Computational notebook: a three-helix minibinder for a hemerythrin-like metal-binding domain

The target is a hemerythrin-like metal-binding domain from Tepidiphilus, and the binder is a 65-residue minibinder. Structures and outcomes alike are computed; no binding effect described here has been measured.

Target sequence: MNSPAMDPRPEPAFQLQWREALSVHNDAIDRDHRWLIELVDRIQSLILRRASLAQLTVALDELARYTEEHFTREEAIQRAAGYPHLGEHHRAHETLKRQLQDLTGRILAQPVDRTTLDALDDDTRRDLLSLLRSWLIDHIIKEDLQLRPWLERFPRDWNPADAPSRPPEKTHQTATPG

Starting design: QRFDFERGRLTEDEFREIVDFFMGNDRLFDRFLEFMVDLARRGRTSEDEFADDLYDFVEDYLEEQ

A model of the two together, with the target as the first chain:
């Protein structure tokens, strides 16, 4: 495809990739954050390639469901670890859930011509890409990295929701507890 | 590049600008994230101290350039 013109400013896109510096020293939380980063990247891709409103709605619903599960897991870990700012962190999570609900509502409220099934317009698309990016990244950096000193007191694979046994020094034969 | 922000105060938009700036370079982003963890280890207790520490980090980086 011929480039129609030099693009001096590419559209902002979510480009965060997982890196160890993002770790909070807990495998369950880190796994959730890796998946959330992938989900946000997938939604941004849907928006950029003008996927159908139906595809976008399904993806946003998946993000909302996984986010709820993730916040529940993270807060249980915070409580079990004795994190002193759990109440404030919970309020931040409630704010993020409301922001995601508002984003989804704005997409569903878009005037959609049912005869054309058009994707979002360019300005709305740009605003949503920006909001999704800051919704996840700023929370992880500002709020979740604060967990790391508290979680470093535990093995990385510690999760109070798991069975009470802990893996020994990481031998290969512990893949199945039963 | 300089950030135009007030000592002792950091808005959400200013924080986002700082994140955006450091996210543009992989090595710089790792440094920024390590700094954020270091702040957490020090037991920062006030928004004023957080804003000042973050501003110092940004200013120190800009002076290295």

The binder lays its first two helices against a target surface made of a long helix (Arg133 to Glu152) and an earlier stretch (Phe14 to Leu22). In the middle, binder Phe29 and Leu33 pack on target residues including Arg19 and Ile141, with Val19, Phe32 and Met36 also touching Ile141. Charged pairs surround this core: binder Arg16 with target Asp138, Asp20 with Arg133, Asp26 and Asp30 with Arg19, and Arg41 with Glu152. Val37 and Ala40 pack near the far end of the long helix. Each trial below is compared with the parent, the best design so far.

Trial 1. Arg16→Lys, Phe29→Val and Phe32→Tyr: binding is predicted to deteriorate sharply versus the parent, which is kept. Arg16, on helix 1, hydrogen-bonds to target Ser134 and forms a salt bridge with Asp138; Lys16 makes no lasting contact. On helix 2, Phe29 packs on target Leu16, Arg19 and Ile141, while Val29 keeps only Arg19. Tyr32 just grazes Ile141. Binder Met23 picks up Phe14 and Ile141. The smaller Val29 probably fills less of the apolar site, though the three substitutions are not separated.

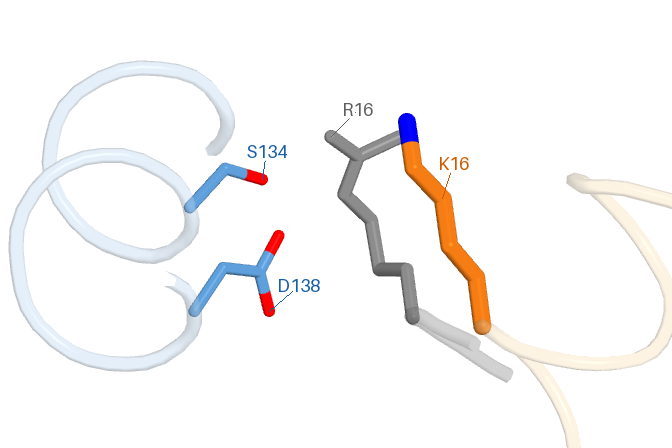
Close-up of Arg16→Lys, with target residues Ser134 and Asp138 in blue, the old side chain in gray and the new one in orange. Dashes in these pictures mark polar contacts in a single prediction; only those that persist from model to model count as bonds in the text.

Trial 2. Applied to this binder, Phe29→Ile, Ala40→Met and Arg41→Glu together are predicted to be strongly detrimental to binding the target, so the parent stands. In the parent, Ala40 packs on target Gln146 and Pro149, and Arg41 pairs with Glu152 while lying close to the like-charged Arg148. The variant has no reliable predicted placement, so its contacts cannot explain the result. Glu41 would put a negative charge where the parent pairs with a negative residue, a plausible part of the trouble.

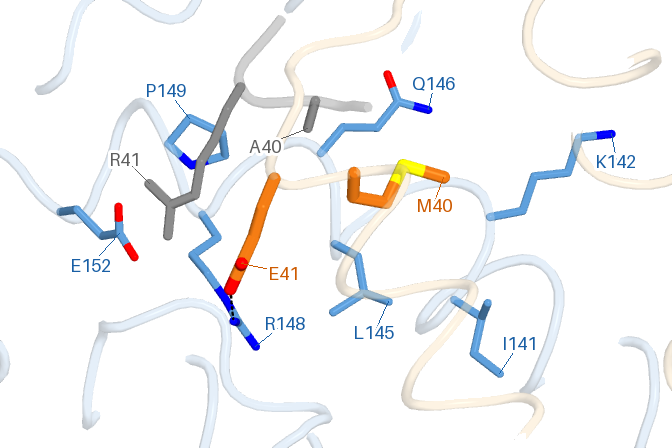
Close-up of Ala40→Met and Arg41→Glu, with target residues Ile141, Lys142, Leu145, Gln146, Arg148, Pro149 and Glu152.

Trial 3. The computed affinity of the Val19→Trp, Phe32→Ser, Val37→Tyr variant, set against the parent, comes out far behind, and the parent is retained. Val19 and Phe32 both pack on target Ile141, from helices 1 and 2; Val37 packs on Leu145 and Arg148. The model gives no trustworthy pose for the variant. Ser32 is small and polar, so it likely offers Ile141 less than Phe does, but the contacts cannot apportion the loss.

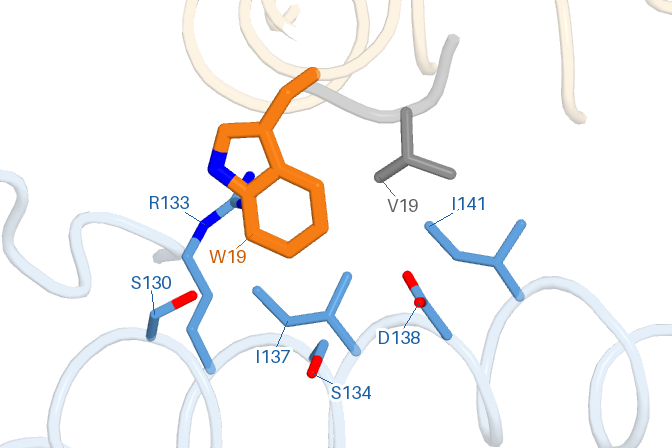
Close-up of Val19→Trp, the variant laid onto the earlier design's pose, with target residues Ser130, Arg133, Ser134, Ile137, Asp138 and Ile141.

Trial 4. Phe29→Leu, Ala40→Thr and Arg41→Phe: binding is predicted to deteriorate markedly versus the parent, which remains in place. Leu29 keeps target Arg19 but loses Leu16 and Ile141. Thr40 holds Gln146 and Pro149 and adds Leu145. Phe41 packs on Arg148, Pro149 and Glu152, yet the salt bridge to Glu152 is gone, as an uncharged ring cannot replace it. That loss and the thinner packing at 29 may both contribute.

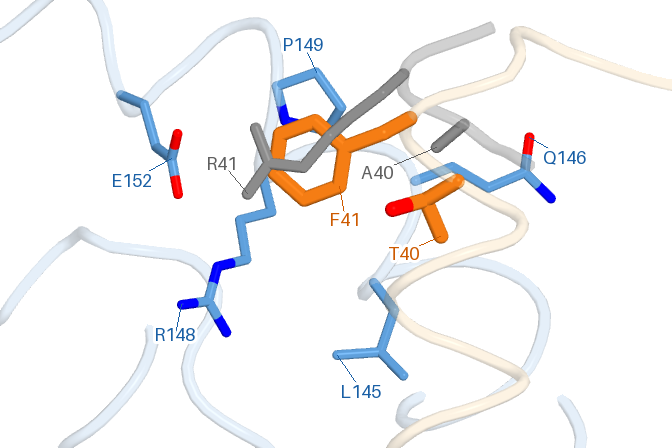
Close-up of Arg41→Phe and Ala40→Thr, with target residues Leu145, Gln146, Arg148, Pro149 and Glu152.

Trial 5. Applied to this binder, Met23→Trp, Asp30→Glu and Val37→Trp are jointly predicted to be highly detrimental to binding the target; the parent is unchanged. Met23, near the end of helix 1, makes only light contact at first. Trp23 packs on target Phe14, Arg19, Leu22 and Ile137, and its side chain hydrogen-bonds to the backbone of Gln15. Trp37 keeps Leu145 and Arg148. Glu30, however, loses Asp30's salt bridge with Arg19, and binder Leu33 no longer packs on Arg19. The longer acid may fit this pairing poorly; clearly, added contacts alone do not secure a better prediction.

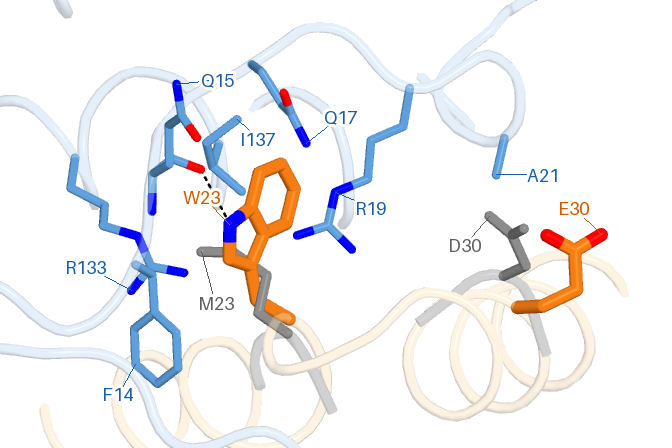
Close-up of Met23→Trp and Asp30→Glu, with target residues Phe14, Gln15, Gln17, Arg19, Ala21, Arg133 and Ile137.

Trial 6. The modelled affinity of the Arg16→Lys, Phe32→Met, Ala40→Pro variant, set against the parent, comes out behind, and the parent carries on. Here Lys16 reproduces all of Arg16's contacts with target Ser134 and Asp138. Met32 scarcely meets Ile141, and Pro40 keeps Pro149 but drops Gln146. Binder Glu34 gains a salt bridge with Arg148. Proline tends to disturb a helix, so Pro40 is a reasonable suspect, though unproven.

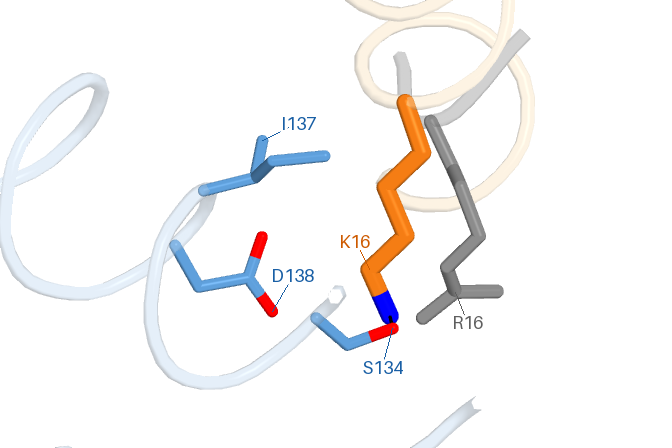
Close-up of Arg16→Lys, with target residues Ser134, Ile137 and Asp138.

Trial 7. Arg16→Ile, Val19→Ala and Asp20→Glu: binding is predicted to improve over the parent, and all three substitutions are carried forward. Ile16 gives up the polar contacts with target Ser134 and Asp138 and instead packs on Ser134 and Ile137. Ala19 trades Val19's packing on Ile141 for a slight touch on Ile137. Glu20 keeps the salt bridge with Arg133 and also packs on Arg133 and Ile137. Elsewhere, binder Glu12 pairs with Lys142, and Met23 reaches Phe14 and Leu16. More apolar contact around Ile137, with the Arg133 charge still paired, may account for the gain.

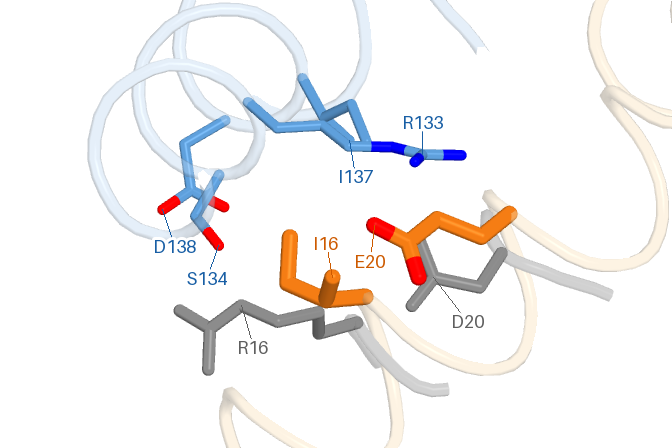
Close-up of Arg16→Ile and Asp20→Glu, with target residues Arg133, Ser134, Ile137 and Asp138.

Trial 8. Applied to this binder, Phe29→Val, Leu33→Ala and Ala40→Phe are together predicted to be severely detrimental to binding the target, leaving the trial 7 design as parent. In it, Leu33 packs on target Arg19, Ala21, Leu22, Ile141 and Leu145; Ala33 retains only Ala21. Val29 again keeps just Arg19. Phe40 packs on Leu145 and Gln146 but leaves Pro149. Two smaller side chains in the central core likely cost more packing than Phe40 returns.

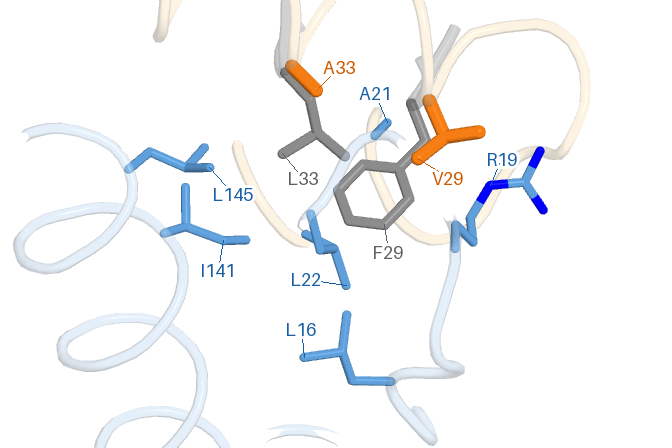
Close-up of Leu33→Ala and Phe29→Val, with target residues Leu16, Arg19, Ala21, Leu22, Ile141 and Leu145.

Trial 9. The predicted affinity of the Glu20→Tyr, Leu33→Tyr, Met36→Tyr variant, set against the parent, comes out far behind; the parent holds. Glu20 pairs with target Arg133, Leu33 sits in the central apolar patch, and Met36 packs on Ile141. No dependable pose emerges for the variant. Tyr20 lacks the negative charge that answers Arg133, one likely cost among three untested separately.

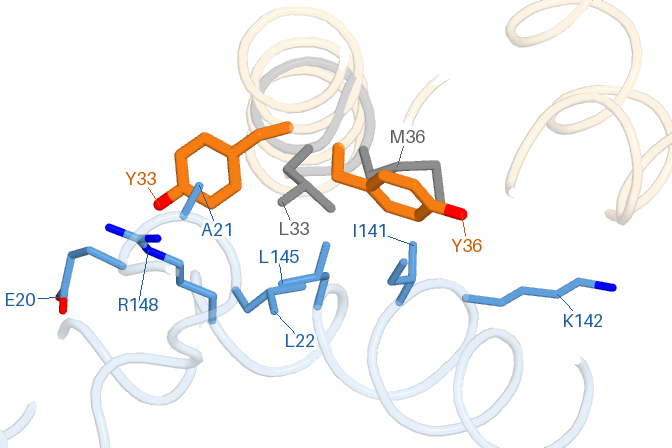
Close-up of Leu33→Tyr and Met36→Tyr, the variant laid onto the earlier design's pose, with target residues Glu20, Ala21, Leu22, Ile141, Lys142, Leu145 and Arg148.

Trial 10. Glu20→Tyr, Met23→Tyr and Phe32→Ile: binding is predicted to deteriorate greatly versus the parent, which is kept. Tyr20 packs on target Phe14, Arg133 and Ile137 but has no salt bridge. Tyr23 exchanges Met23's packing on Phe14, Leu16 and Ile137 for contact with Gln15, including a side-chain hydrogen bond to its backbone. Ile32 makes no stable contact, and binder Ile16 loses Ser134. The missing charge at 20 and the lost apolar packing at 23 are both plausible causes.

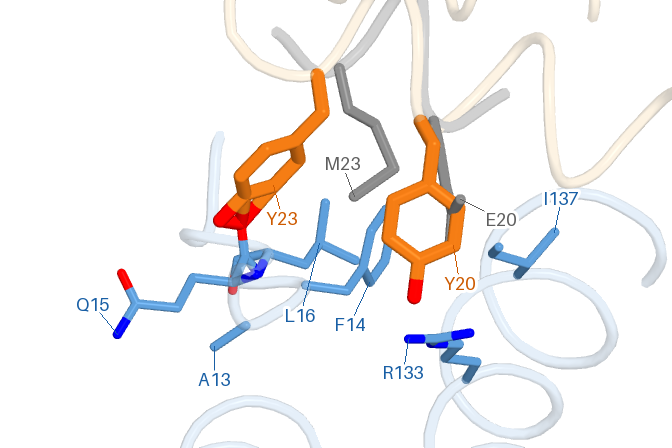
Close-up of Glu20→Tyr and Met23→Tyr, with target residues Ala13, Phe14, Gln15, Leu16, Arg133 and Ile137.

Trial 11. Applied to this binder, Glu20→Leu, Leu33→Arg and Arg41→Tyr are in combination predicted to be very detrimental to binding the target, and the parent persists. The variant's placement is too uncertain to read contacts from. Arg33 would bring a positive charge to a patch containing target Arg19 as well as apolar residues, which is probably unfavorable. The other two substitutions remove charges that the parent pairs with Arg133 and Glu152.

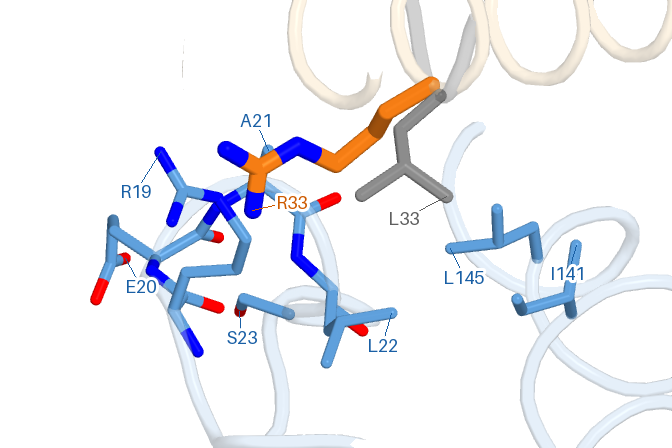
Close-up of Leu33→Arg, the variant laid onto the earlier design's pose, with target residues Arg19, Glu20, Ala21, Leu22, Ser23, Ile141 and Leu145.

Trial 12. The computed affinity of the Glu12→Asp, Phe15→Leu, Phe29→Glu variant, set against the parent, comes out far behind, so nothing is carried forward. Asp12 loses the salt bridge with target Lys142 and stays near the like-charged Asp138. Leu15 keeps Lys142 and adds Ile137. Glu29 gains a salt bridge with Arg19 but abandons Leu16 and Ile141. A charged side chain likely suits those apolar neighbors poorly, even with Arg19 satisfied.

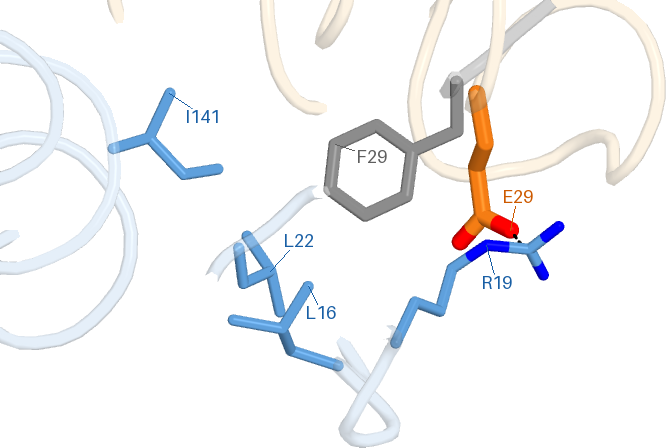
Close-up of Phe29→Glu, with target residues Leu16, Arg19, Leu22 and Ile141.

Trial 13. Ala19→Gly, Leu33→Ile and Arg41→Glu: binding is predicted to deteriorate heavily versus the parent, which stays. Gly19, like Ala19, only skims target Ile137. Ile33 keeps Ala21, Leu22 and Ile141 but loses Arg19 and Leu145. Glu41 drops the packing on Pro149 and now sits near Glu152, another negative charge. That repulsion is a likely contributor.

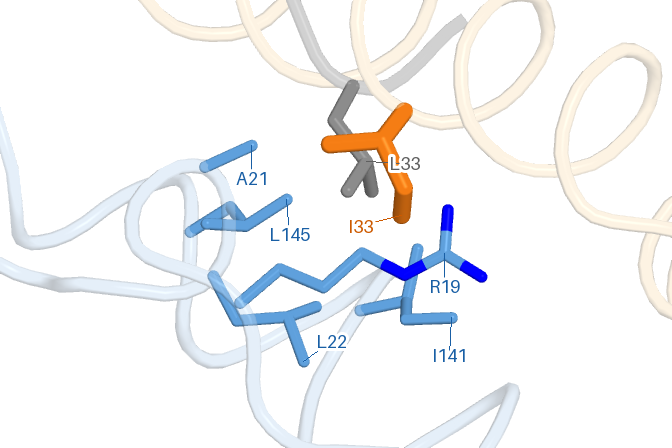
Close-up of Leu33→Ile, with target residues Arg19, Ala21, Leu22, Ile141 and Leu145.

Trial 14. Applied to this binder, Arg41→Gly, Thr45→Asp and Phe50→His are as a set predicted to be detrimental to binding the target; the parent remains. Thr45, in the loop after helix 2, and Phe50, on helix 3, have no lasting target contact before or after. Gly41 loses the salt bridge with Glu152 and merely brushes Pro149. With no side chain to reach the target, Gly41 is the clearest visible loss, though not an isolated one.

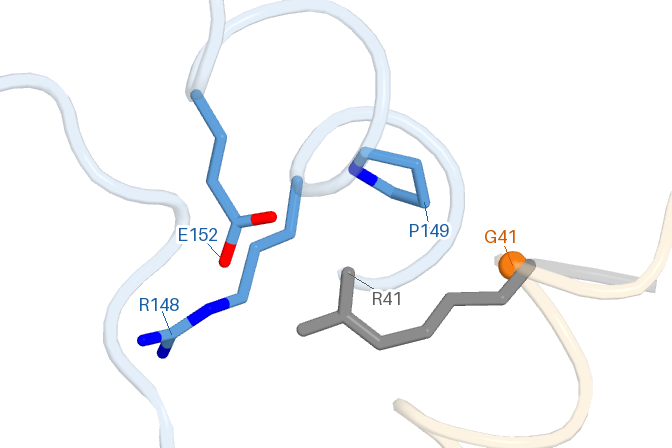
Close-up of Arg41→Gly, with target residues Arg148, Pro149 and Glu152.

Trial 15. The predicted affinity of the Glu12→Asp, Glu47→Leu, Glu63→Ala variant, set against the parent, comes out ahead, and it becomes the new parent. Asp12 keeps the salt bridge with target Lys142 and is no longer listed close to Asp138. On helix 3, Leu47 lightly touches Lys142, while position 63 is without target contact throughout. Binder Val37 gains Pro149, and Thr45 packs on Gln146 and hydrogen-bonds to it through its own backbone; Met36 loses Ile141. Less like-charge crowding near Asp138 may help, but the contacts do not settle which substitution matters.

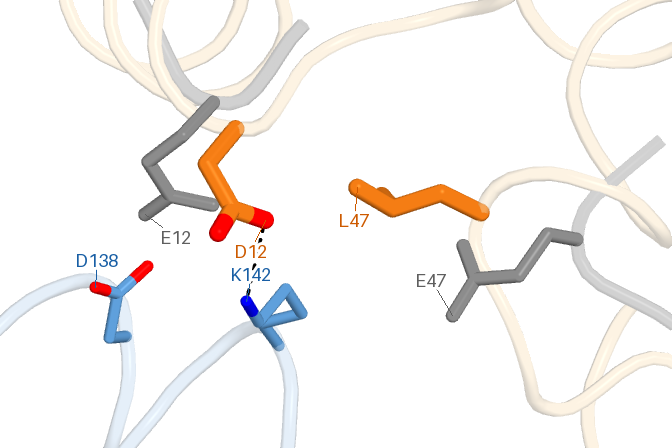
Close-up of Glu12→Asp and Glu47→Leu, with target residues Asp138 and Lys142.

Trial 16. Phe15→Leu, Phe29→Leu and Asp30→Lys: binding is predicted to deteriorate steeply versus the parent, which is retained. Phe15 packs on target Lys142, Phe29 on Leu16, Arg19 and Ile141, and Asp30 on Ala21 while pairing with Arg19. The variant yields no confident placement. Lys30 would set a positive charge against Arg19, a probable source of repulsion.

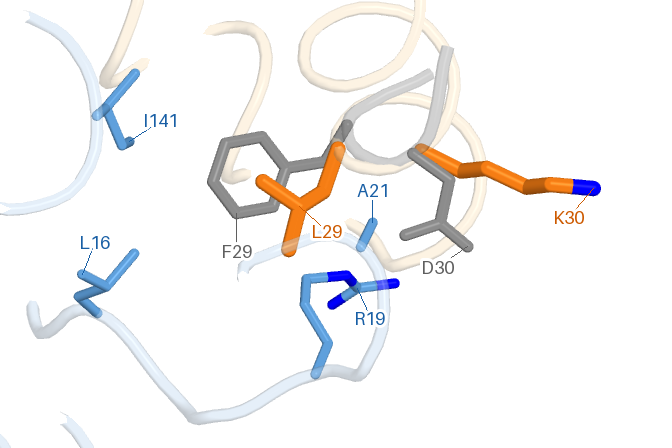
Close-up of Phe29→Leu and Asp30→Lys, the variant laid onto the earlier design's pose, with target residues Leu16, Arg19, Ala21 and Ile141.

Trial 17. Applied to this binder, Glu20→Phe, Leu33→Phe and Leu47→Gly are collectively predicted to be profoundly detrimental to binding the target, and the parent is unchanged. Phe20 cannot pair with target Arg133, and Phe33 is bulkier than the Leu that packs across Arg19, Ala21, Leu22, Ile141 and Leu145. Either could hurt, but without a reliable pose the cause stays open.

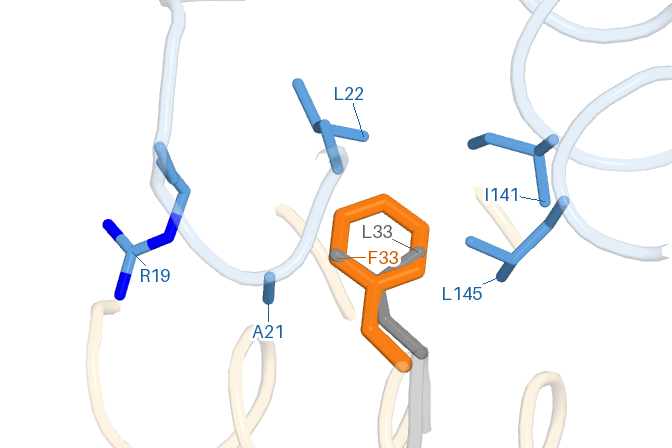
Close-up of Leu33→Phe, with target residues Arg19, Ala21, Leu22, Ile141 and Leu145.

The overall best is the trial 15 design, which combines the substitutions of trials 7 and 15 and is predicted to bind better than the start.

Final design: QRFDFERGRLTDDEFIEIAEFFMGNDRLFDRFLEFMVDLARRGRTSLDEFADDLYDFVEDYLAEQ

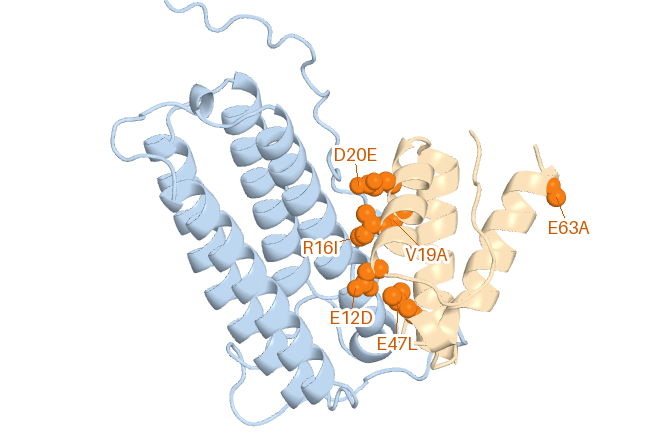
The whole final complex, target in pale blue and binder in pale orange, with side chains that differ from the start shown as orange spheres.

What this target wants from a binder

The predictions favor an apolar center flanked by matched charges. Binder positions 29 and 33 carry the center: Phe29 and Leu33 cover target Leu16, Arg19, Ala21, Leu22, Ile141 and Leu145, and every variant altering either is predicted to be far worse, whether the replacement is smaller, charged or, at 33, aromatic. Beside them, Ile16 and Met23 suit the apolar surface around Ile137.

Around that center, the target's positive residues call for acids: Glu20 for Arg133, Asp26 and Asp30 for Arg19, and Asp12 for Lys142. Uncharged replacements at 20 all sit in losing variants, as do Glu and Lys at 30. Position 12 is less certain, since Asp appears in both a losing and a winning set. At the far end, Arg41 answers Glu152 and packs on Pro149; Glu, Phe, Tyr and Gly there all accompany losses. Small Ala40 is also best left alone on present evidence.

What to avoid, then, is trimming or charging the center, placing like charges together, and trading a salt bridge for extra packing. Because substitutions were always tested in groups, these are patterns supported by repetition, not proven effects of single residues.